The target is a PepSY domain-containing protein from Bdellovibrionota.

Target sequence: MKKVIIGSLLFASSLALAAKSADMASKFVPNSKVVHETSKEVKMQTDHGSLIDIEFGMDGAFNEASGTNVDKDVFNPPDKMLTLKDAVAAAKKAGKNPVGKWSLEKGTLTGWAYEFQGFENGKEMEYVIDAKSGELKKAKKD

Starting binder sequence: SEEERERLKEQLEALEEAIKSLQKSYEKYAQYLMENMDGDGADRAAIFNHKQQMKDLAKVIKELQAEKEEVKRLLKQQ

Co-folded model of the target and the binder:
Amino acid sequence: MKKVIIGSLLFASSLALAAKSADMASKFVPNSKVVHETSKEVKMQTDHGSLIDIEFGMDGAFNEASGTNVDKDVFNPPDKMLTLKDAVAAAKKAGKNPVGKWSLEKGTLTGWAYEFQGFENGKEMEYVIDAKSGELKKAKKD
Amino acid sequence: SEEERERLKEQLEALEEAIKSLQKSYEKYAQYLMENMDGDGADRAAIFNHKQQMKDLAKVIKELQAEKEEVKRLLKQQ
Repeated sequence: MKKVIIGSLLFASSLALAAKSADMASKFVPNSKVVHETSKEVKMQTDHGSLIDIEFGMDGAFNEASGTNVDKDVFNPPDKMLTLKDAVAAAKKAGKNPVGKWSLEKGTLTGWAYEFQGFENGKEMEYVIDAKSGELKKAKKD
Repeated sequence: SEEERERLKEQLEALEEAIKSLQKSYEKYAQYLMENMDGDGADRAAIFNHKQQMKDLAKVIKELQAEKEEVKRLLKQQ
């Protein structure tokens, strides 16, 4: 019932895509609601108040996700990729402690990977975890 | 048209509801920071996370408020 039609400065052509995208985003982010939607992006508000952005490609397929609360956010991607929870666990197994923002996207060289922030010795760090295997691919100063 | 006017009204209501929900969350995170930033045992990760969430919420609230004002302008032209 709560069909949110956001981005309606884009008139009639986006309505069918918006409905499909919102349904998919709701499956990726359980216990959430759609608070804004454009032609390519659905913003979900979690039950703890944070925002998770789900971006779709022109073909309607999942393209990217991001959020700001790696500790409490729940995100279940498609295509047998690790959940956010399992990707965080993989980073911790590798000795890294994600904090704050996270994203999942397909890089040209990395393939599908989660990107996390962290701190080591007072320095901001970036961690890259393979979204299918959980392998730590990169840990560098941000 | 009458259909466009009704669609704009529905959009305005959805925007107002979304803004209210985001503002509530923003205030909740701000309250956490007010209560927890000054302690010697402050949880640095939690403080960092709340600041990041507040920045994101503020940006989106501002964007939605701008969209709301545009919808109101279009309704006034009806």

None of these binders has been made or tested; all structures and binding effects are predictions.

Against the starting design, L64F likely loses on binding. Position 64, on the binder's second helix, rests against target His36 as either leucine or phenylalanine. The ring finds no new partner, and binder Gln53 loses its hydrogen bond to target Asn69. The starting sequence remains the working design.

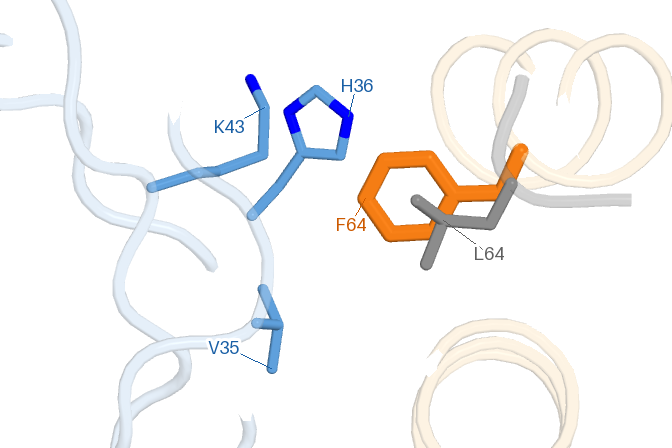
L64F near target Val35, His36 and Lys43, with the old side chain gray, the new one orange and target residues blue. In every panel, a dashed line is a polar contact in that particular model; the text counts only contacts that most of the models share.

Per the model, combining N49R, Q53H and V60R probably lowers affinity sharply. In the working design's second helix, Asn49 hydrogen-bonds to target Asp71 and the Gly100 backbone, Gln53 bonds to target Asn69, and Val60 lies against target Lys43 and Leu51. The variant has no reliable modelled placement, so the responsible edit is unknown.

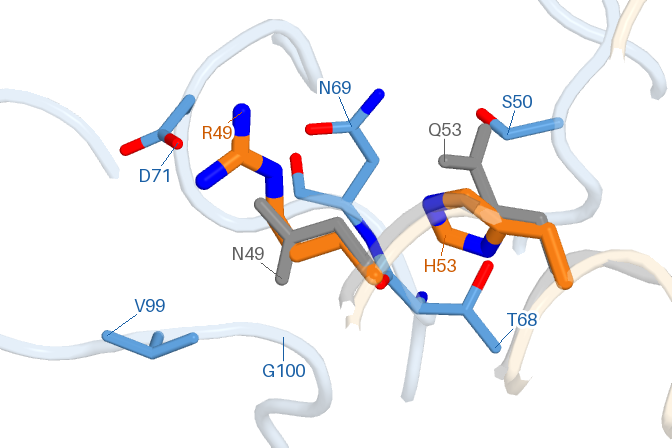
Q53H and N49R, overlaid on the earlier pose, near target Asn69, Asp71 and Gly100.

D56M is predicted to weaken binding. Methionine keeps the aspartate's contact with target Thr68. Nearby, binder Gln53 switches its hydrogen bonding from target Asn69 to Thr68, while binder Phe48 leaves target Val99. These losses may outweigh the gains.

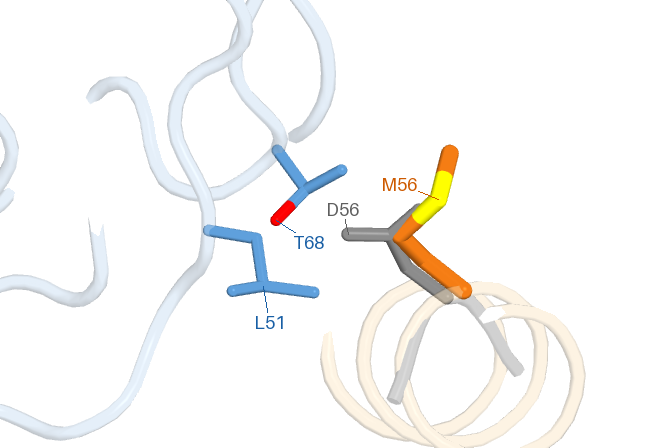
D56M beside target Leu51 and Thr68.

For F48H, the forecast is worse binding. Binder Phe48 lies across target Val99, Gly100, Gln117 and Phe119, whereas histidine only grazes Phe119, and several contacts elsewhere disappear. The smaller, more polar ring seems a poor cover for this largely nonpolar patch.

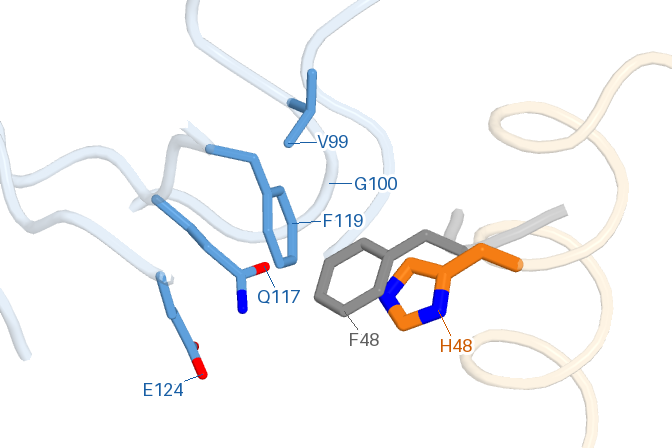
F48H among target Val99, Gly100, Gln117 and Phe119.

The Q53R edit is expected to compromise affinity. Arginine still touches target Asn69 but hydrogen-bonds to the Thr68 backbone instead. Binder Leu22 and Phe48 also lose contact with target Leu51 and Val99, respectively. Glutamine's length and neutral amide may fit this loop better.

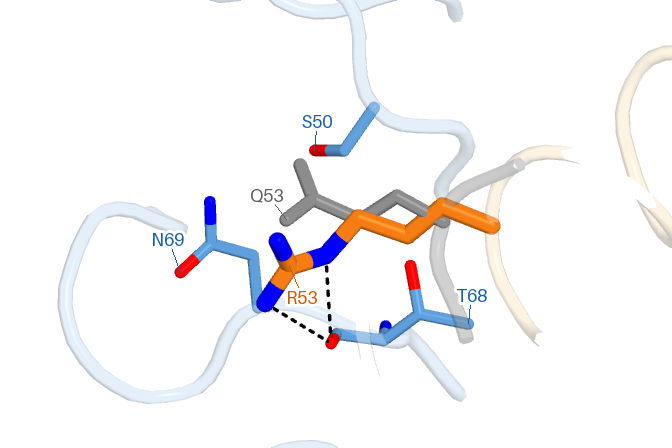
Q53R beside target Ser50, Thr68 and Asn69.

Against the working design, Q11S likely loses on binding. Gln11, on the binder's first helix, has no stable partner, and serine merely brushes target Ile5. The distant bond from binder Gln53 to target Asn69 disappears, but the local contacts offer no explanation.

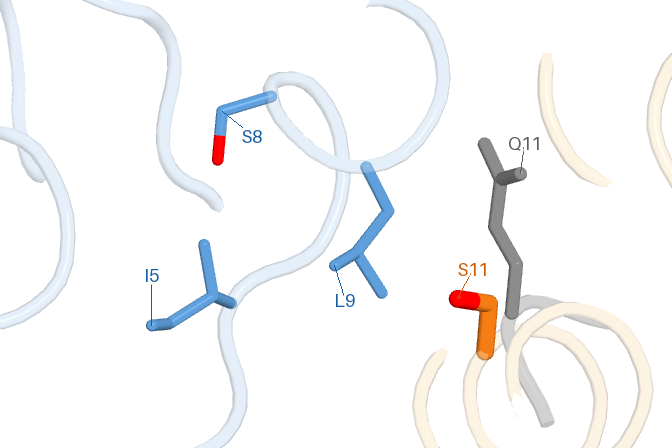
Q11S near target Ile5, Ser8 and Leu9.

Per the model, E4L with A45D probably boosts affinity greatly. Binder position 4 makes no lasting contact before or after, and Asp45 sits against target Val99 as alanine did. Binder Gln53 gains a contact with target Ser50, which hardly explains so large an effect. Neither edit can be credited alone, and both enter the working design.

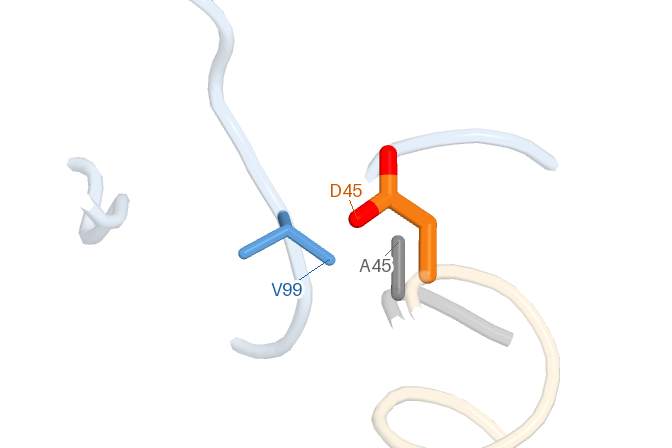
A45D beside target Val99.

Together, Q11W and N49G are predicted to weaken binding. Binder position 11 trades a hydrogen bond to the target's Gly7 backbone for packing on target Phe11. Binder Asn49, by now bonded to target Asn69, Asp71 and the Gly100 backbone, becomes a glycine that only skims Gly100. Losing the amide is a plausible cause, and glycine also tends to destabilize helices, though the edits are not tested separately.

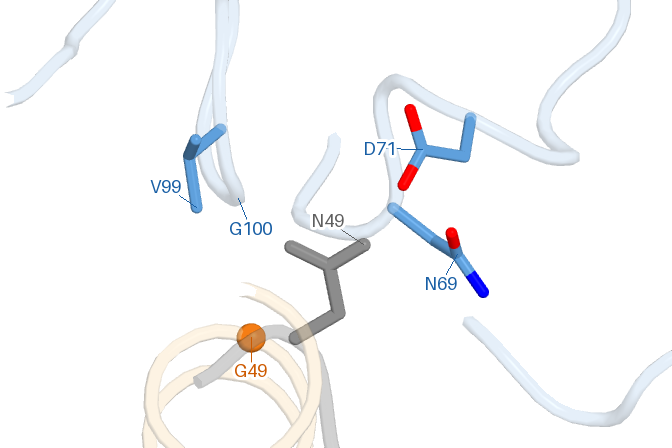
N49G near target Asn69, Asp71 and Gly100.

For A18P, N49Y and E67K together, the forecast is much worse binding. They replace binder residues that touch target Val35, the Asn69 and Gly100 loops, and His36, respectively. The model cannot place this variant with confidence. Proline may disrupt the first helix, and tyrosine cannot reproduce asparagine's bonding, but their shares are unknown.

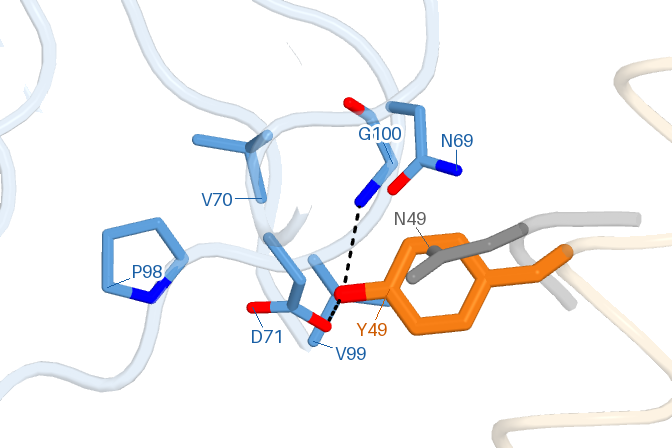
N49Y near target Asn69, Asp71 and Gly100.

The Y29F edit is expected to boost affinity. Tyr29, on the binder's first helix, hydrogen-bonds to the backbone of target His48 and Ser50 and touches Gly49. Phenylalanine gives up those bonds and packs against His48 and Gly49. Ring packing may matter more here than the hydroxyl, which must shed water to bond. Y29F joins the working design, although binder Asp45 now lies near the like-charged target Asp71.

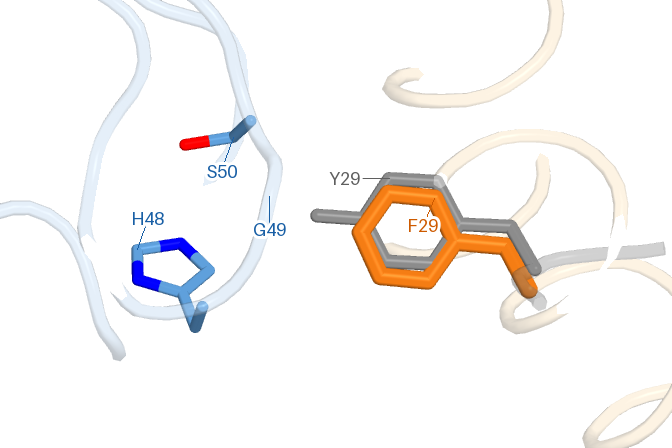
Y29F beside target His48, Gly49 and Ser50.

Against the working design, the combination of R7E, Q11Y and N49L likely loses heavily on binding. Binder position 7 gives up a faint contact with target Leu15, and position 11 remains peripheral. Binder Leu49 touches target Asn69 but cannot make the amide's hydrogen bonds, and neighboring Phe48 leaves target Gly100. The lost bonds are again the leading suspect.

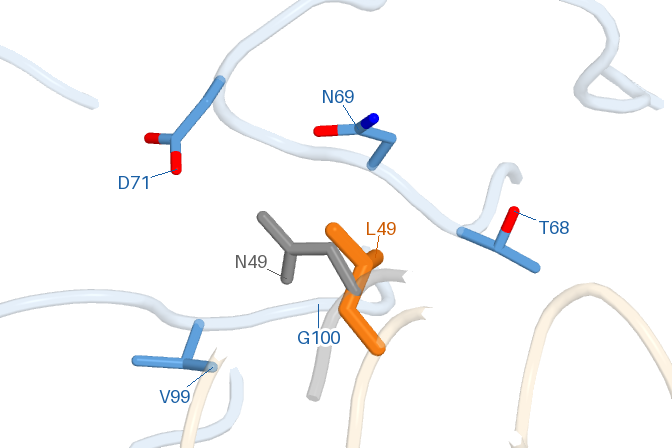
N49L near target Asn69, Asp71 and Gly100.

Per the model, Q53N probably lowers affinity. Asparagine keeps the amide but is one carbon shorter, and it bonds to target Thr68 in place of glutamine's contacts with Ser50 and Asn69. Binder Asn49 also loses its bond to target Asn69, and binder Lys28 its bond to the target's His48 backbone. As with arginine, side-chain reach appears to matter.

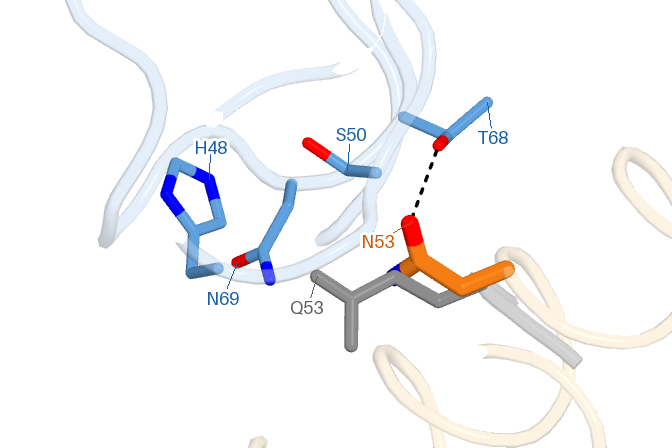
Q53N near target Ser50, Thr68 and Asn69.

L15K is predicted to weaken binding. Leu15, on the binder's first helix, rests on target Ile5, while lysine finds no regular partner. Losing this hydrophobic contact may cost more than the packing gained elsewhere returns.

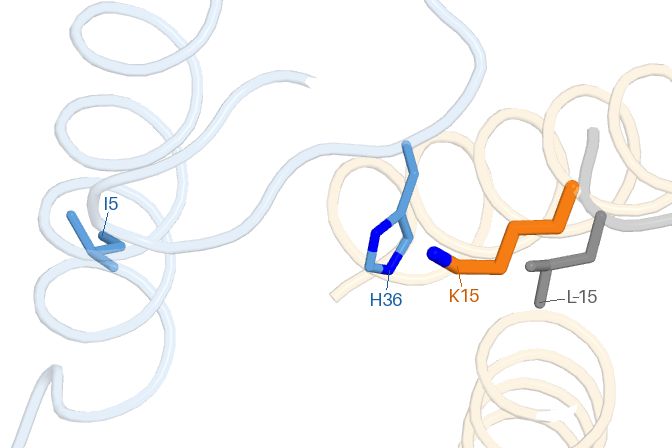
L15K near target Ile5 and His36.

For E13A, A18R and E63K together, the forecast is worse binding. Binder position 13 stays clear of the target, and position 63 moves from grazing target Lys43 to packing on His36. Where alanine simply touched target Val35, Arg18 bonds to the Val34 and Val35 backbone and forms a salt bridge with Glu37. However, the binder shifts, separating its Leu22 from target Leu51 and breaking its Asn49 bond to target Asn69. The new contacts may come at the expense of overall fit.

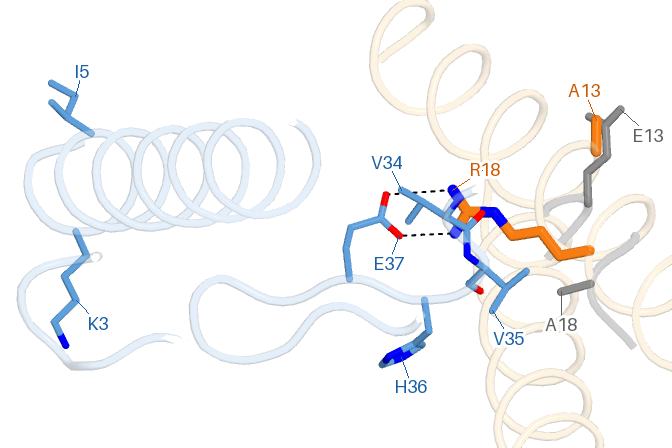
A18R and E13A, with target Val34, Val35 and Glu37.

The L4I and A18F pair is expected to compromise affinity severely. Binder position 4 has no persistent contact either way, and Phe18 touches target Val35 as alanine does. The contacts do not explain the drop, although bulk at 18 or isoleucine's lower helix propensity could contribute.

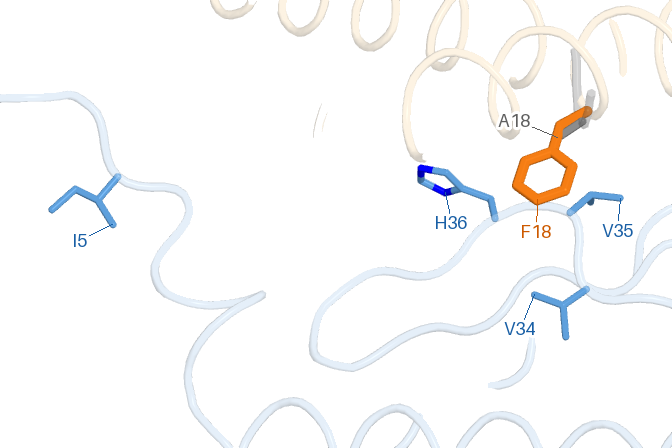
A18F near target Val34, Val35 and His36.

Against the working design, the combination of Q11K, E16I and D56R likely wins on binding. Binder Lys11 only brushes the target, as glutamine did, and position 16 remains out of contact. Binder Arg56 keeps the contact with target Thr68, adds packing on Leu51 and forms a salt bridge with target Asp53, despite the positive Lys43 nearby. Binder Gln53 also gains contact with target Thr68. The salt bridge, which neither aspartate nor methionine can make, is a plausible source of the gain, though D56R is not tested alone. All three edits enter the working design.

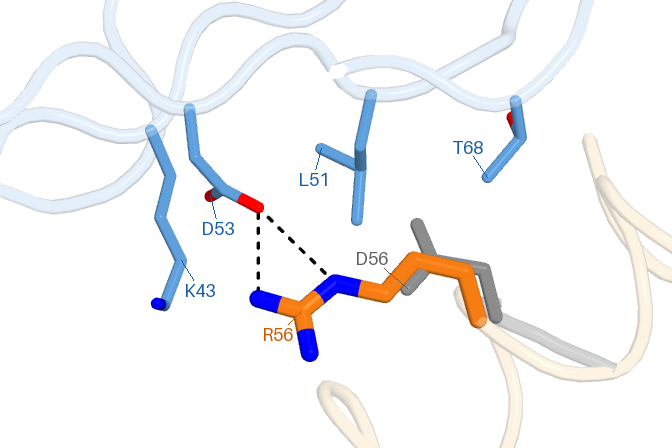
D56R among target Lys43, Leu51, Asp53 and Thr68.

Per the model, combining F48I, Q53H and V60Y probably lowers affinity sharply. These edits remove the binder's ring from the target's Phe119 patch, its amide from target Asn69, and its compact valine from target Lys43 and Leu51. No dependable pose emerges, so their effects cannot be separated, and the working design stands.

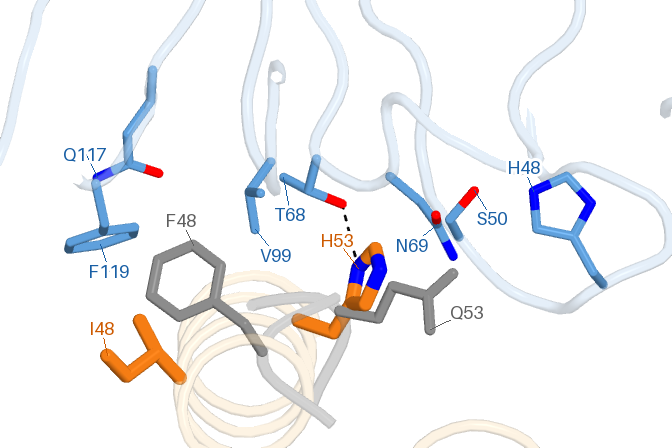
Q53H and F48I near target Thr68, Asn69, Val99 and Phe119.

The best design carries E4L, Q11K, E16I, Y29F, A45D and D56R. It is predicted to bind far better than the starting design, with a confidently modelled interface.

Final binder sequence: SEELRERLKEKLEALIEAIKSLQKSYEKFAQYLMENMDGDGADRDAIFNHKQQMKRLAKVIKELQAEKEEVKRLLKQQ

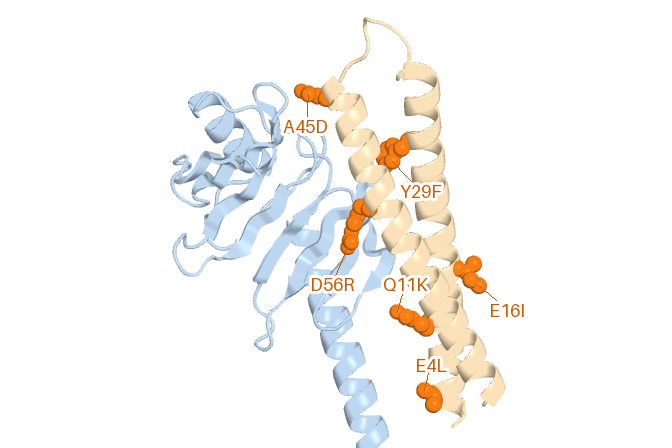
The final complex, with the target pale blue, the binder pale orange and side chains that differ from the start as orange spheres.

The predictions favor a binder that combines nonpolar packing with well-placed amides. On the second helix, they favor phenylalanine at 48 over the target's Val99 and Phe119 patch, glutamine at 53 reaching target Asn69 and, from combined edits only, asparagine at 49 bonding to target Asn69, Asp71 and Gly100. Arginine at 56 appears to suit target Asp53. Binder Leu57 and Val60 cover target Leu51, while binder Leu64 and Glu67 meet target His36.

On the first helix, they favor leucine at 15, phenylalanine at 29 against target Gly49 and, more tentatively, a small residue at 18 against target Val35. Binder Ser21, Leu22 and Ser25, never varied, engage target Gln45. Binder Leu4, which packs on target Phe11 in the final model, and Asp45 are supported only as a pair.

The predictions argue against histidine at binder position 48, a longer or shorter side chain at 53, lysine at 15 and phenylalanine at 64. Every variant that replaces binder Ala18, Asn49 or Val60 also fares worse, although always with other edits present.